The target is the bacterial [ribosomal protein bS18]-alanine N-acetyltransferase, an enzyme that acetylates the amino terminus of a ribosomal protein.

Target sequence: MTEHDLLEVVEIEEESGLSRWGWAAYYAELQGNNRDLMLVARAPESKAPRVSHKLASYIVARVGANELHINNVAVRERYRRQGIGLTLLGRILEVGRRRGVNAAFLELRAGNAAALSLYEKCGFRVTARRQNYYSEPTEDALVMTIQLGRNA

The binder is a nanobody, starting from this sequence: QVQLQESGGGLVQPGGSLRLSCAASGRTLSTYNASWFRQAPGKEREFVATAFRPGGITFYADSVQGRFTVSRDNAKNTVYLQMNSLKPEDTAVYYCAIASPQSNPLEPDYWGQGTQVTVSS

Backbone model:
Amino acid sequence: MTEHDLLEVVEIEEESGLSRWGWAAYYAELQGNNRDLMLVARAPESKAPRVSHKLASYIVARVGANELHINNVAVRERYRRQGIGLTLLGRILEVGRRRGVNAAFLELRAGNAAALSLYEKCGFRVTARRQNYYSEPTEDALVMTIQLGRNA
Amino acid sequence: QVQLQESGGGLVQPGGSLRLSCAASGRTLSTYNASWFRQAPGKEREFVATAFRPGGITFYADSVQGRFTVSRDNAKNTVYLQMNSLKPEDTAVYYCAIASPQSNPLEPDYWGQGTQVTVSS
């Protein structure tokens, strides 16, 4: 991911209804130590008839205290069901493992069955539930975790 | 049943180019995501690039972005890796791998035998 991707990253974030980081937060993250945890899959430049999208998908994560936090994963609707989300997620877990993290975790809305299925395919398991974690609308979060240590 | 055969490896000088091919048999590549991995002596195997199913969508490791191009020709049931501006650190055995979109992305479904790439003066 580079600063030239960020307008599309924000666009995908909004279209997907994700937690809003916004352009400035993504830009600040690119300047920090987690740039290798900000990944994009690129669409071919030929011929979206009305809209030329350069990005198909993105993922962002952060490392802290030997843990990897997956912040946002999104695939443009047009490119879903092709394994792009799974591939980026698998790649981010491998980057985290090489950086020596012991585990990865994320939060999702308890009713998001599609995301739950995606994360389970990667080997994440539900390890906690946080009541009323989300607002607008109010909803519980599931916390999902995967172990990344040498013994995993 | 499924076989992946890489070819096009060899010895090349720094700054040179090589094109790797991965021919599949027993399965049609059009239903799989195809990836390249590489393993240098004494190191863990590392991701290089993915060509997703038809749609031209690609993903690259940072270390090869802008130098390598992954592509596929479904009519020939073949995946390519064009490697330009080669560096000594690109020296490795290169593996082709395929995975169903529904598979665990950490465990590709099928692997090739590998082809040696050596970048040396």

Numbering runs sequentially along each chain, with no antibody scheme. The site on the target spans strand residues L39 to R42 and A56, the adjoining A43 and P44, and a helix, loop and second helix between R78 and R91. The nanobody initially meets it mainly through its CDR2 and CDR3 loops. All structures and binding outcomes here come from prediction, not measurement.

What happens when the first mutant combines N33Y in CDR1 with G56I in CDR2?

Result: Computed binding goes down sharply, and no reliable pose emerges. Binder N33 had hydrogen-bonded to the backbone of target Q82, while G56 grazed target R42 and P44. Either larger side chain could crowd the interface.

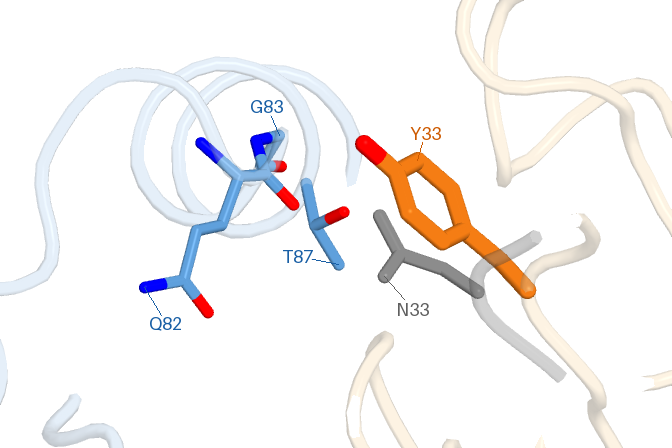
N33Y beside target Q82, G83 and T87, with the old side chain gray, the new one orange and target residues blue. Throughout, dashed lines are the polar contacts of just the one model drawn; the text follows the consensus of the predictions, so the two can differ.

How does the starting design respond to I57V in CDR2 and Q102H in CDR3?

Result: This mutant is a better predicted binder, and both edits carry forward. Valine keeps isoleucine's packing on target A56, Y79 and I84 but gives up A43 and P44. Binder F59 gains target V40 and A41, so the smaller neighbor may let CDR2 settle against the strand. Position 102 remains peripheral, though its contribution cannot be separated.

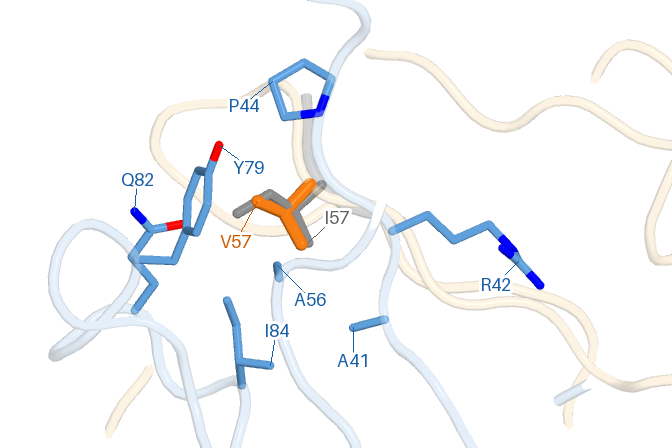
I57V among target A41, P44, A56, Y79 and I84.

What about N33H together with S103F in CDR3?

Result: The calculation strongly disfavors the pair and cannot place the binder with confidence. Histidine may not reproduce asparagine's bond to the target Q82 backbone, or phenylalanine may be too bulky where serine only brushed target L86.

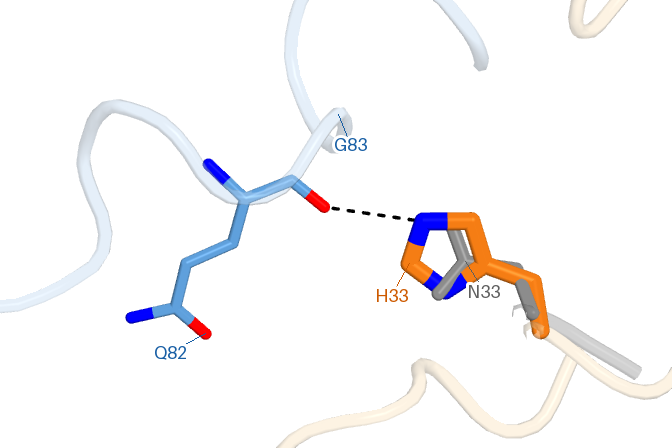
N33H near target Q82 and G83.

Suppose two prolines are replaced, with P54Y in CDR2 and P101A in CDR3?

Result: The mutant is predicted to bind more tightly and becomes the best design so far. Both positions still pack on target Q82, but the backbone of Y54 now hydrogen-bonds to it as well. Binder R53 also bonds to and packs on Q82, and bonds to the backbone of target R81. Removing proline frees a backbone NH and changes the loop's flexibility, which plausibly allows this network.

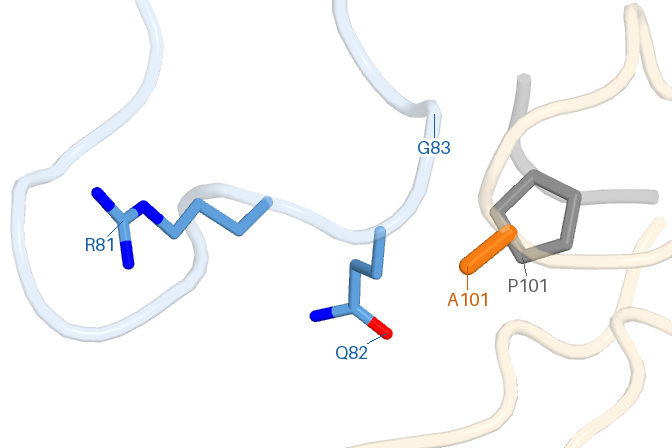
P101A beside target R81, Q82 and G83.

Where do V57M and A101N take this design?

Result: It becomes a much poorer predicted binder, with no dependable pose. Binder V57 sat against target A41, A56, Y79 and I84, a hollow that may be too shallow for methionine. Asparagine could also disturb the spot where alanine met target Q82.

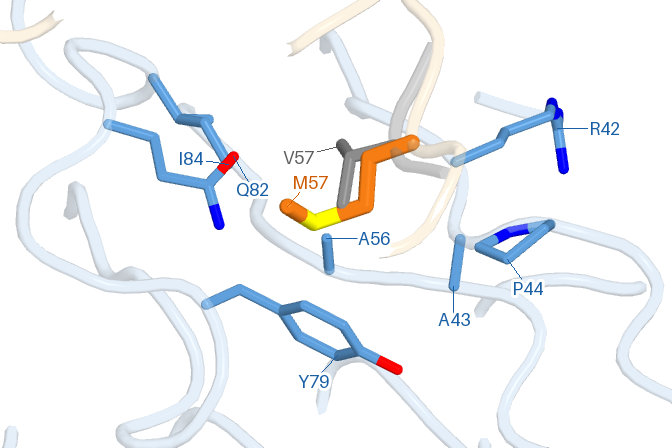
V57M among target P44, A56, Y79 and I84.

What follows from F52H and G56S, both in CDR2?

Result: Computed binding falls steeply, and the placement becomes uncertain. Binder F52 lay on target I84 and T87, where polar histidine is probably a worse match. Serine may also restrict a turn that relies on glycine.

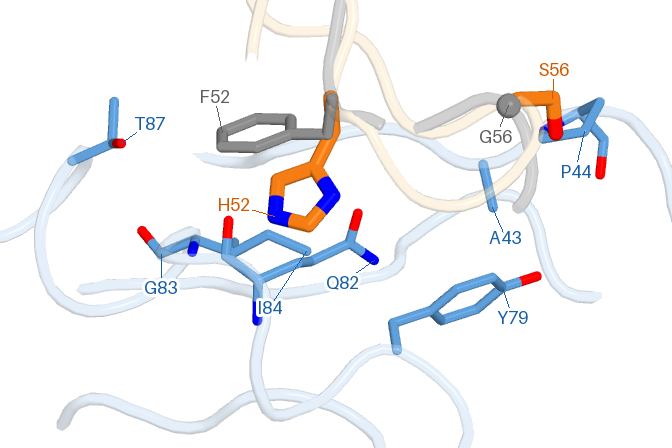
F52H and G56S laid onto the earlier pose, near target P44, I84 and T87.

And if the edits are F52Y and G55A?

Result: These are heavily disfavored by the calculation, which finds no convincing complex. Tyrosine could bury an unpaired hydroxyl near target I84 and T87, while alanine adds a methyl where glycine skimmed target P44 and Y79.

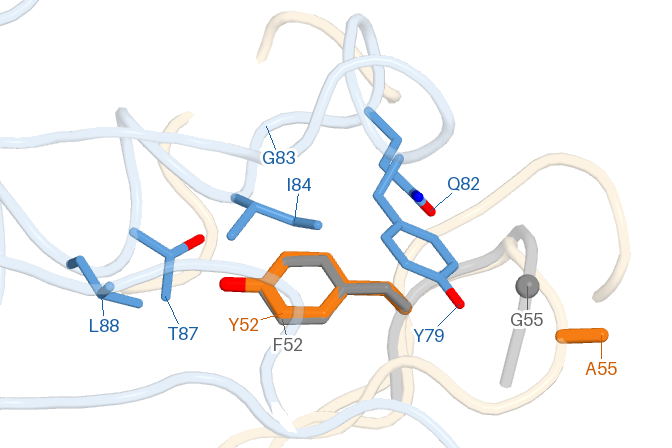
F52Y and G55A laid onto the earlier pose, near target Y79, I84 and T87.

What do F59G in CDR2 and N104Q in CDR3 do?

Result: The mutant is predicted to bind far more weakly and has no trustworthy pose. The ring of binder F59 bridged target L39, V40 and A41 on the strand and T87, L88 and R91 on the helix. Losing that packing is the likelier cause, since N104 hardly reached target L86.

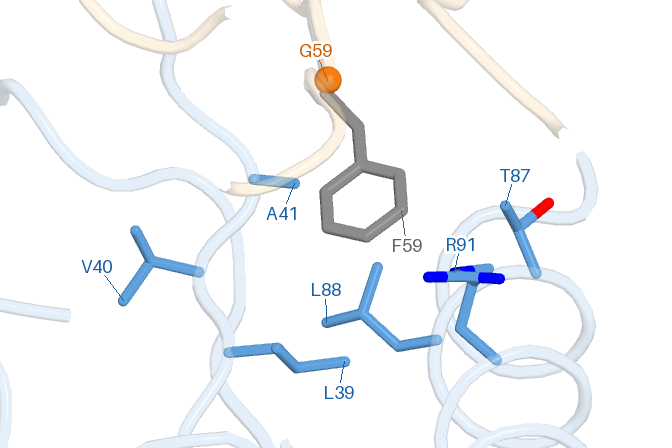
F59G laid onto the earlier pose, among target L39, A41, L88 and R91.

How does F59W fare alongside T58S?

Result: This is a far poorer predicted binder, again without a settled placement. Tryptophan may overfill the groove between the target's strand and helix. Binder T58 bonded to target R42 backbone to backbone, which serine could still do, although it favors an extended strand less.

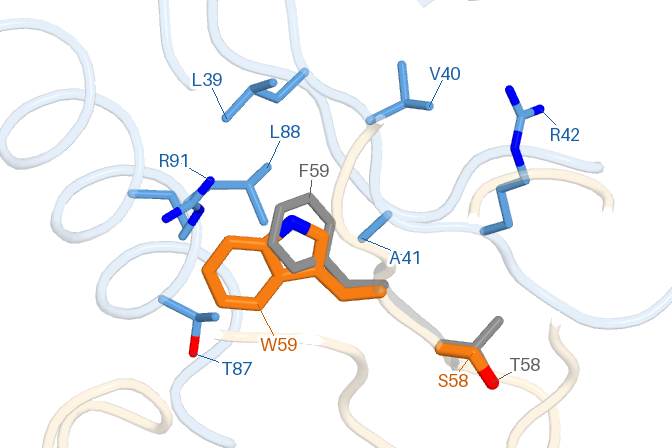
F59W and T58S laid onto the earlier pose, near target L39, R42, L88 and R91.

What comes of A99S and N104S in CDR3?

Result: Computed binding goes up, and both edits are kept. Binder S104 packs on target L86, which asparagine only grazed, perhaps because a shorter side chain lets the loop approach. Position 99 has no steady target contact either way. Binder F52 gains target Q82, while A101 loses Q82 and P105 loses target T87, suggesting a small rearrangement.

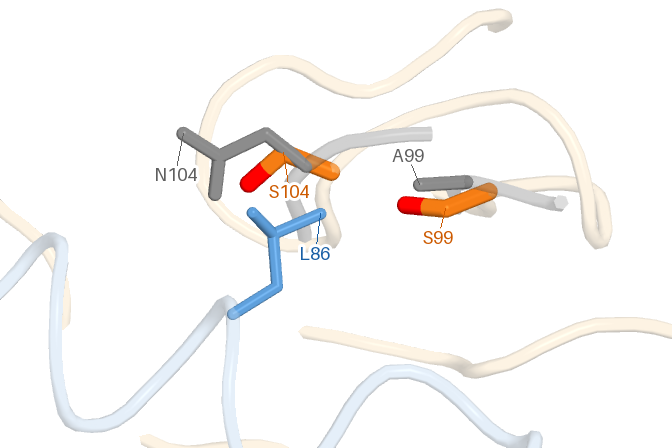
N104S and A99S, with target L86.

How do N33S and G55F compare with the best design so far?

Result: The calculation disfavors them by a wide margin and leaves the pose unresolved. Serine may be too short to reach the target Q82 backbone, and phenylalanine may collide near target Y79.

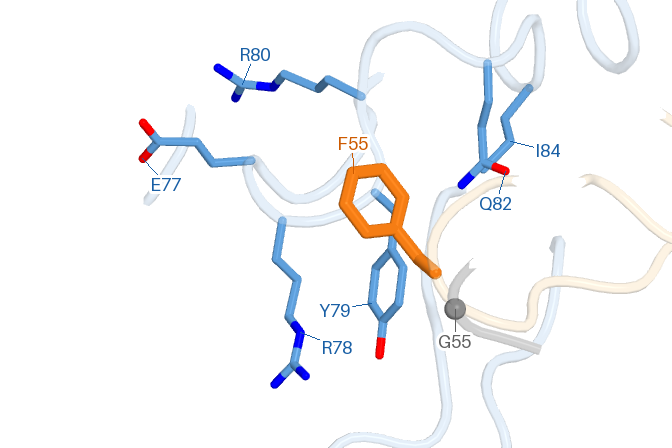
G55F laid onto the earlier pose, near target R78, Y79, R80 and Q82.

What if neighboring CDR2 residues change, with F52T and R53E?

Result: Much weaker binding is predicted, with no credible pose. Threonine cannot cover target Q82, G83, I84 and T87 as the ring did. Glutamate's side chain cannot donate arginine's hydrogen bond to the target R81 backbone, however attractive its charge looks near target arginines.

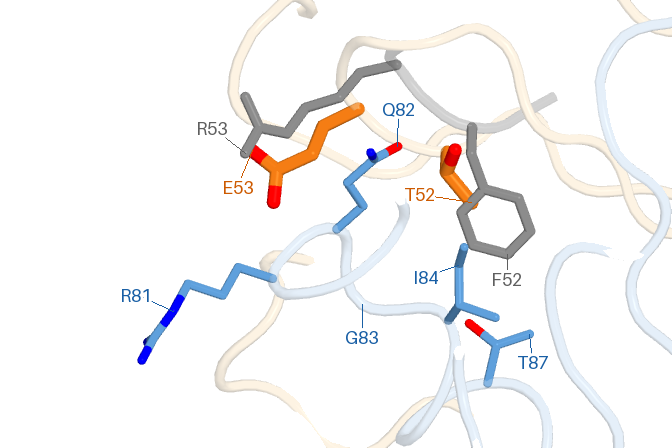
F52T and R53E beside target R81, Q82, I84 and T87.

What is the effect of Y54R with S104T?

Result: Computed binding is essentially unchanged, so the best design so far stays. Arginine keeps tyrosine's contacts with target Q82 and its bond to the R80 backbone, trading packing on target Y79 for a bond to the R78 backbone. Threonine barely reaches target L86, and binder F52 and R53 lose some contact with Q82. Gains and losses may cancel.

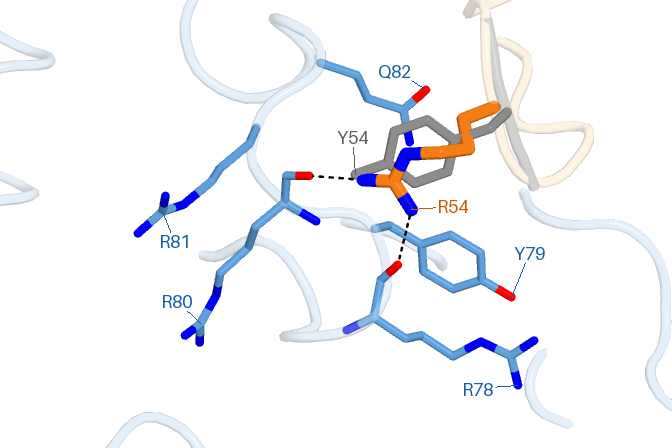
Y54R along target R78, Y79, R80 and Q82.

What happens with V57I and S103P?

Result: The mutant is a much poorer predicted binder, and its pose shifts. Neither edited position holds steady contact, and binder R53 and S104 lose target R81 and L86. Isoleucine fitted in the starting design, so proline distorting CDR3 is the more natural suspect.

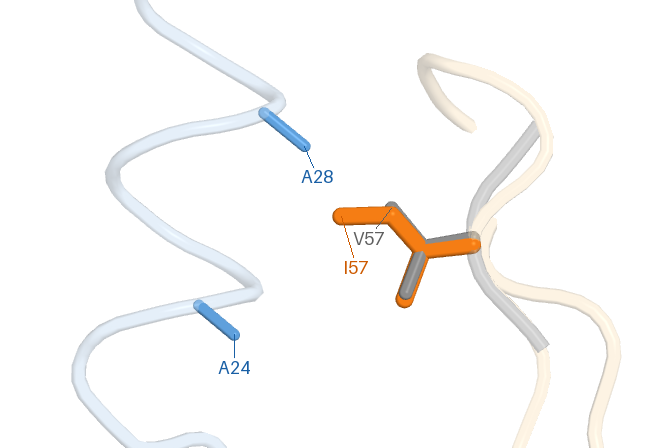
V57I with the old binder laid onto the new pose, near target A24 and A28.

How about Y54P and V57T?

Result: Computed binding drops a long way. Proline only brushes target Q82, giving up tyrosine's hydrogen bonds and its packing on target Y79. Threonine, valine's polar look-alike, keeps just target I84, consistent with a hollow that prefers hydrocarbon.

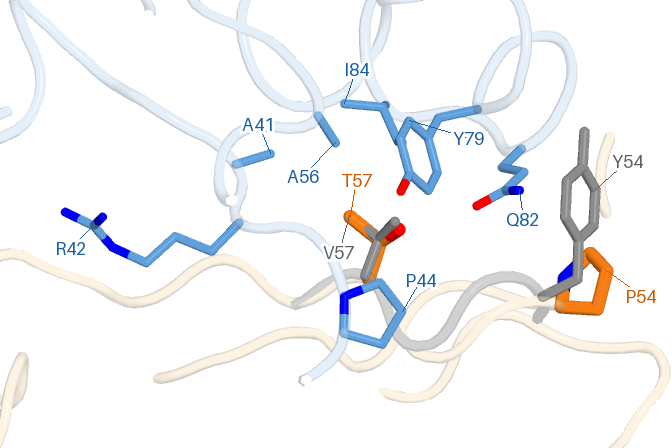
V57T and Y54P near target A41, A56, Y79, Q82 and I84.

What does G55A do when paired with F59Y?

Result: The calculation strongly disfavors this mutant. Alanine packs on target Y79, but tyrosine keeps only target L39, L88 and R91, losing V40, A41 and T87. Its hydroxyl may push the ring out of place, though alanine could also strain the turn.

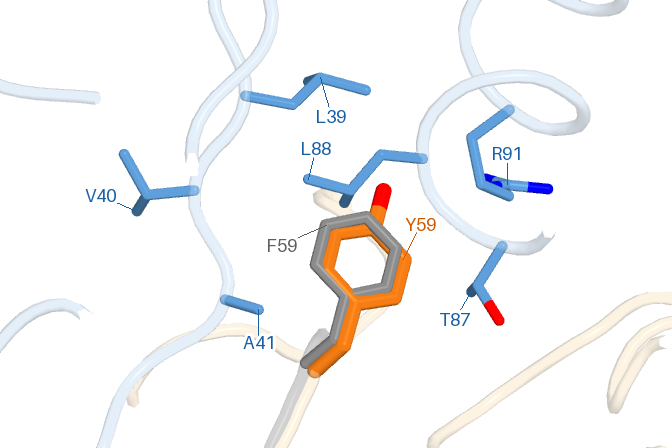
F59Y among target L39, V40, A41, T87, L88 and R91.

The best design overall carries P54Y, I57V, A99S, P101A, Q102H and N104S. It is a far better predicted binder than the start, with a confidently modelled interface.

Final sequence: QVQLQESGGGLVQPGGSLRLSCAASGRTLSTYNASWFRQAPGKEREFVATAFRYGGVTFYADSVQGRFTVSRDNAKNTVYLQMNSLKPEDTAVYYCAISSAHSSPLEPDYWGQGTQVTVSS

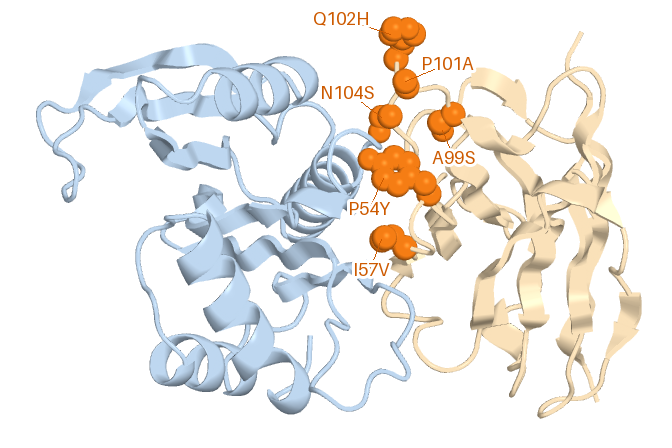
The final complex, with the target pale blue, the binder pale orange and changed side chains as orange spheres.

What, then, does this target want? Because edits came in pairs, individual preferences are inferences. The predictions favor a hydrophobic CDR2 core: phenylalanine at 59 between the target's strand and helix, phenylalanine at 52 over target I84 and T87, and compact valine at 57 by target A56 and Y79, with the backbone of binder T58 paired to target R42.

Around target R80 to Q82, they favor hydrogen bonding from binder N33, R53, and tyrosine or arginine at 54. Along the helix, small S104 meets target L86, L106 packs on target T87, G90 and R91, and framework F47 also meets R91.

The predictions argue against resizing or adding polarity to the two phenylalanines, long or polar side chains at 57, replacing N33 or the glycines at 55 and 56, and proline at 54 or 103.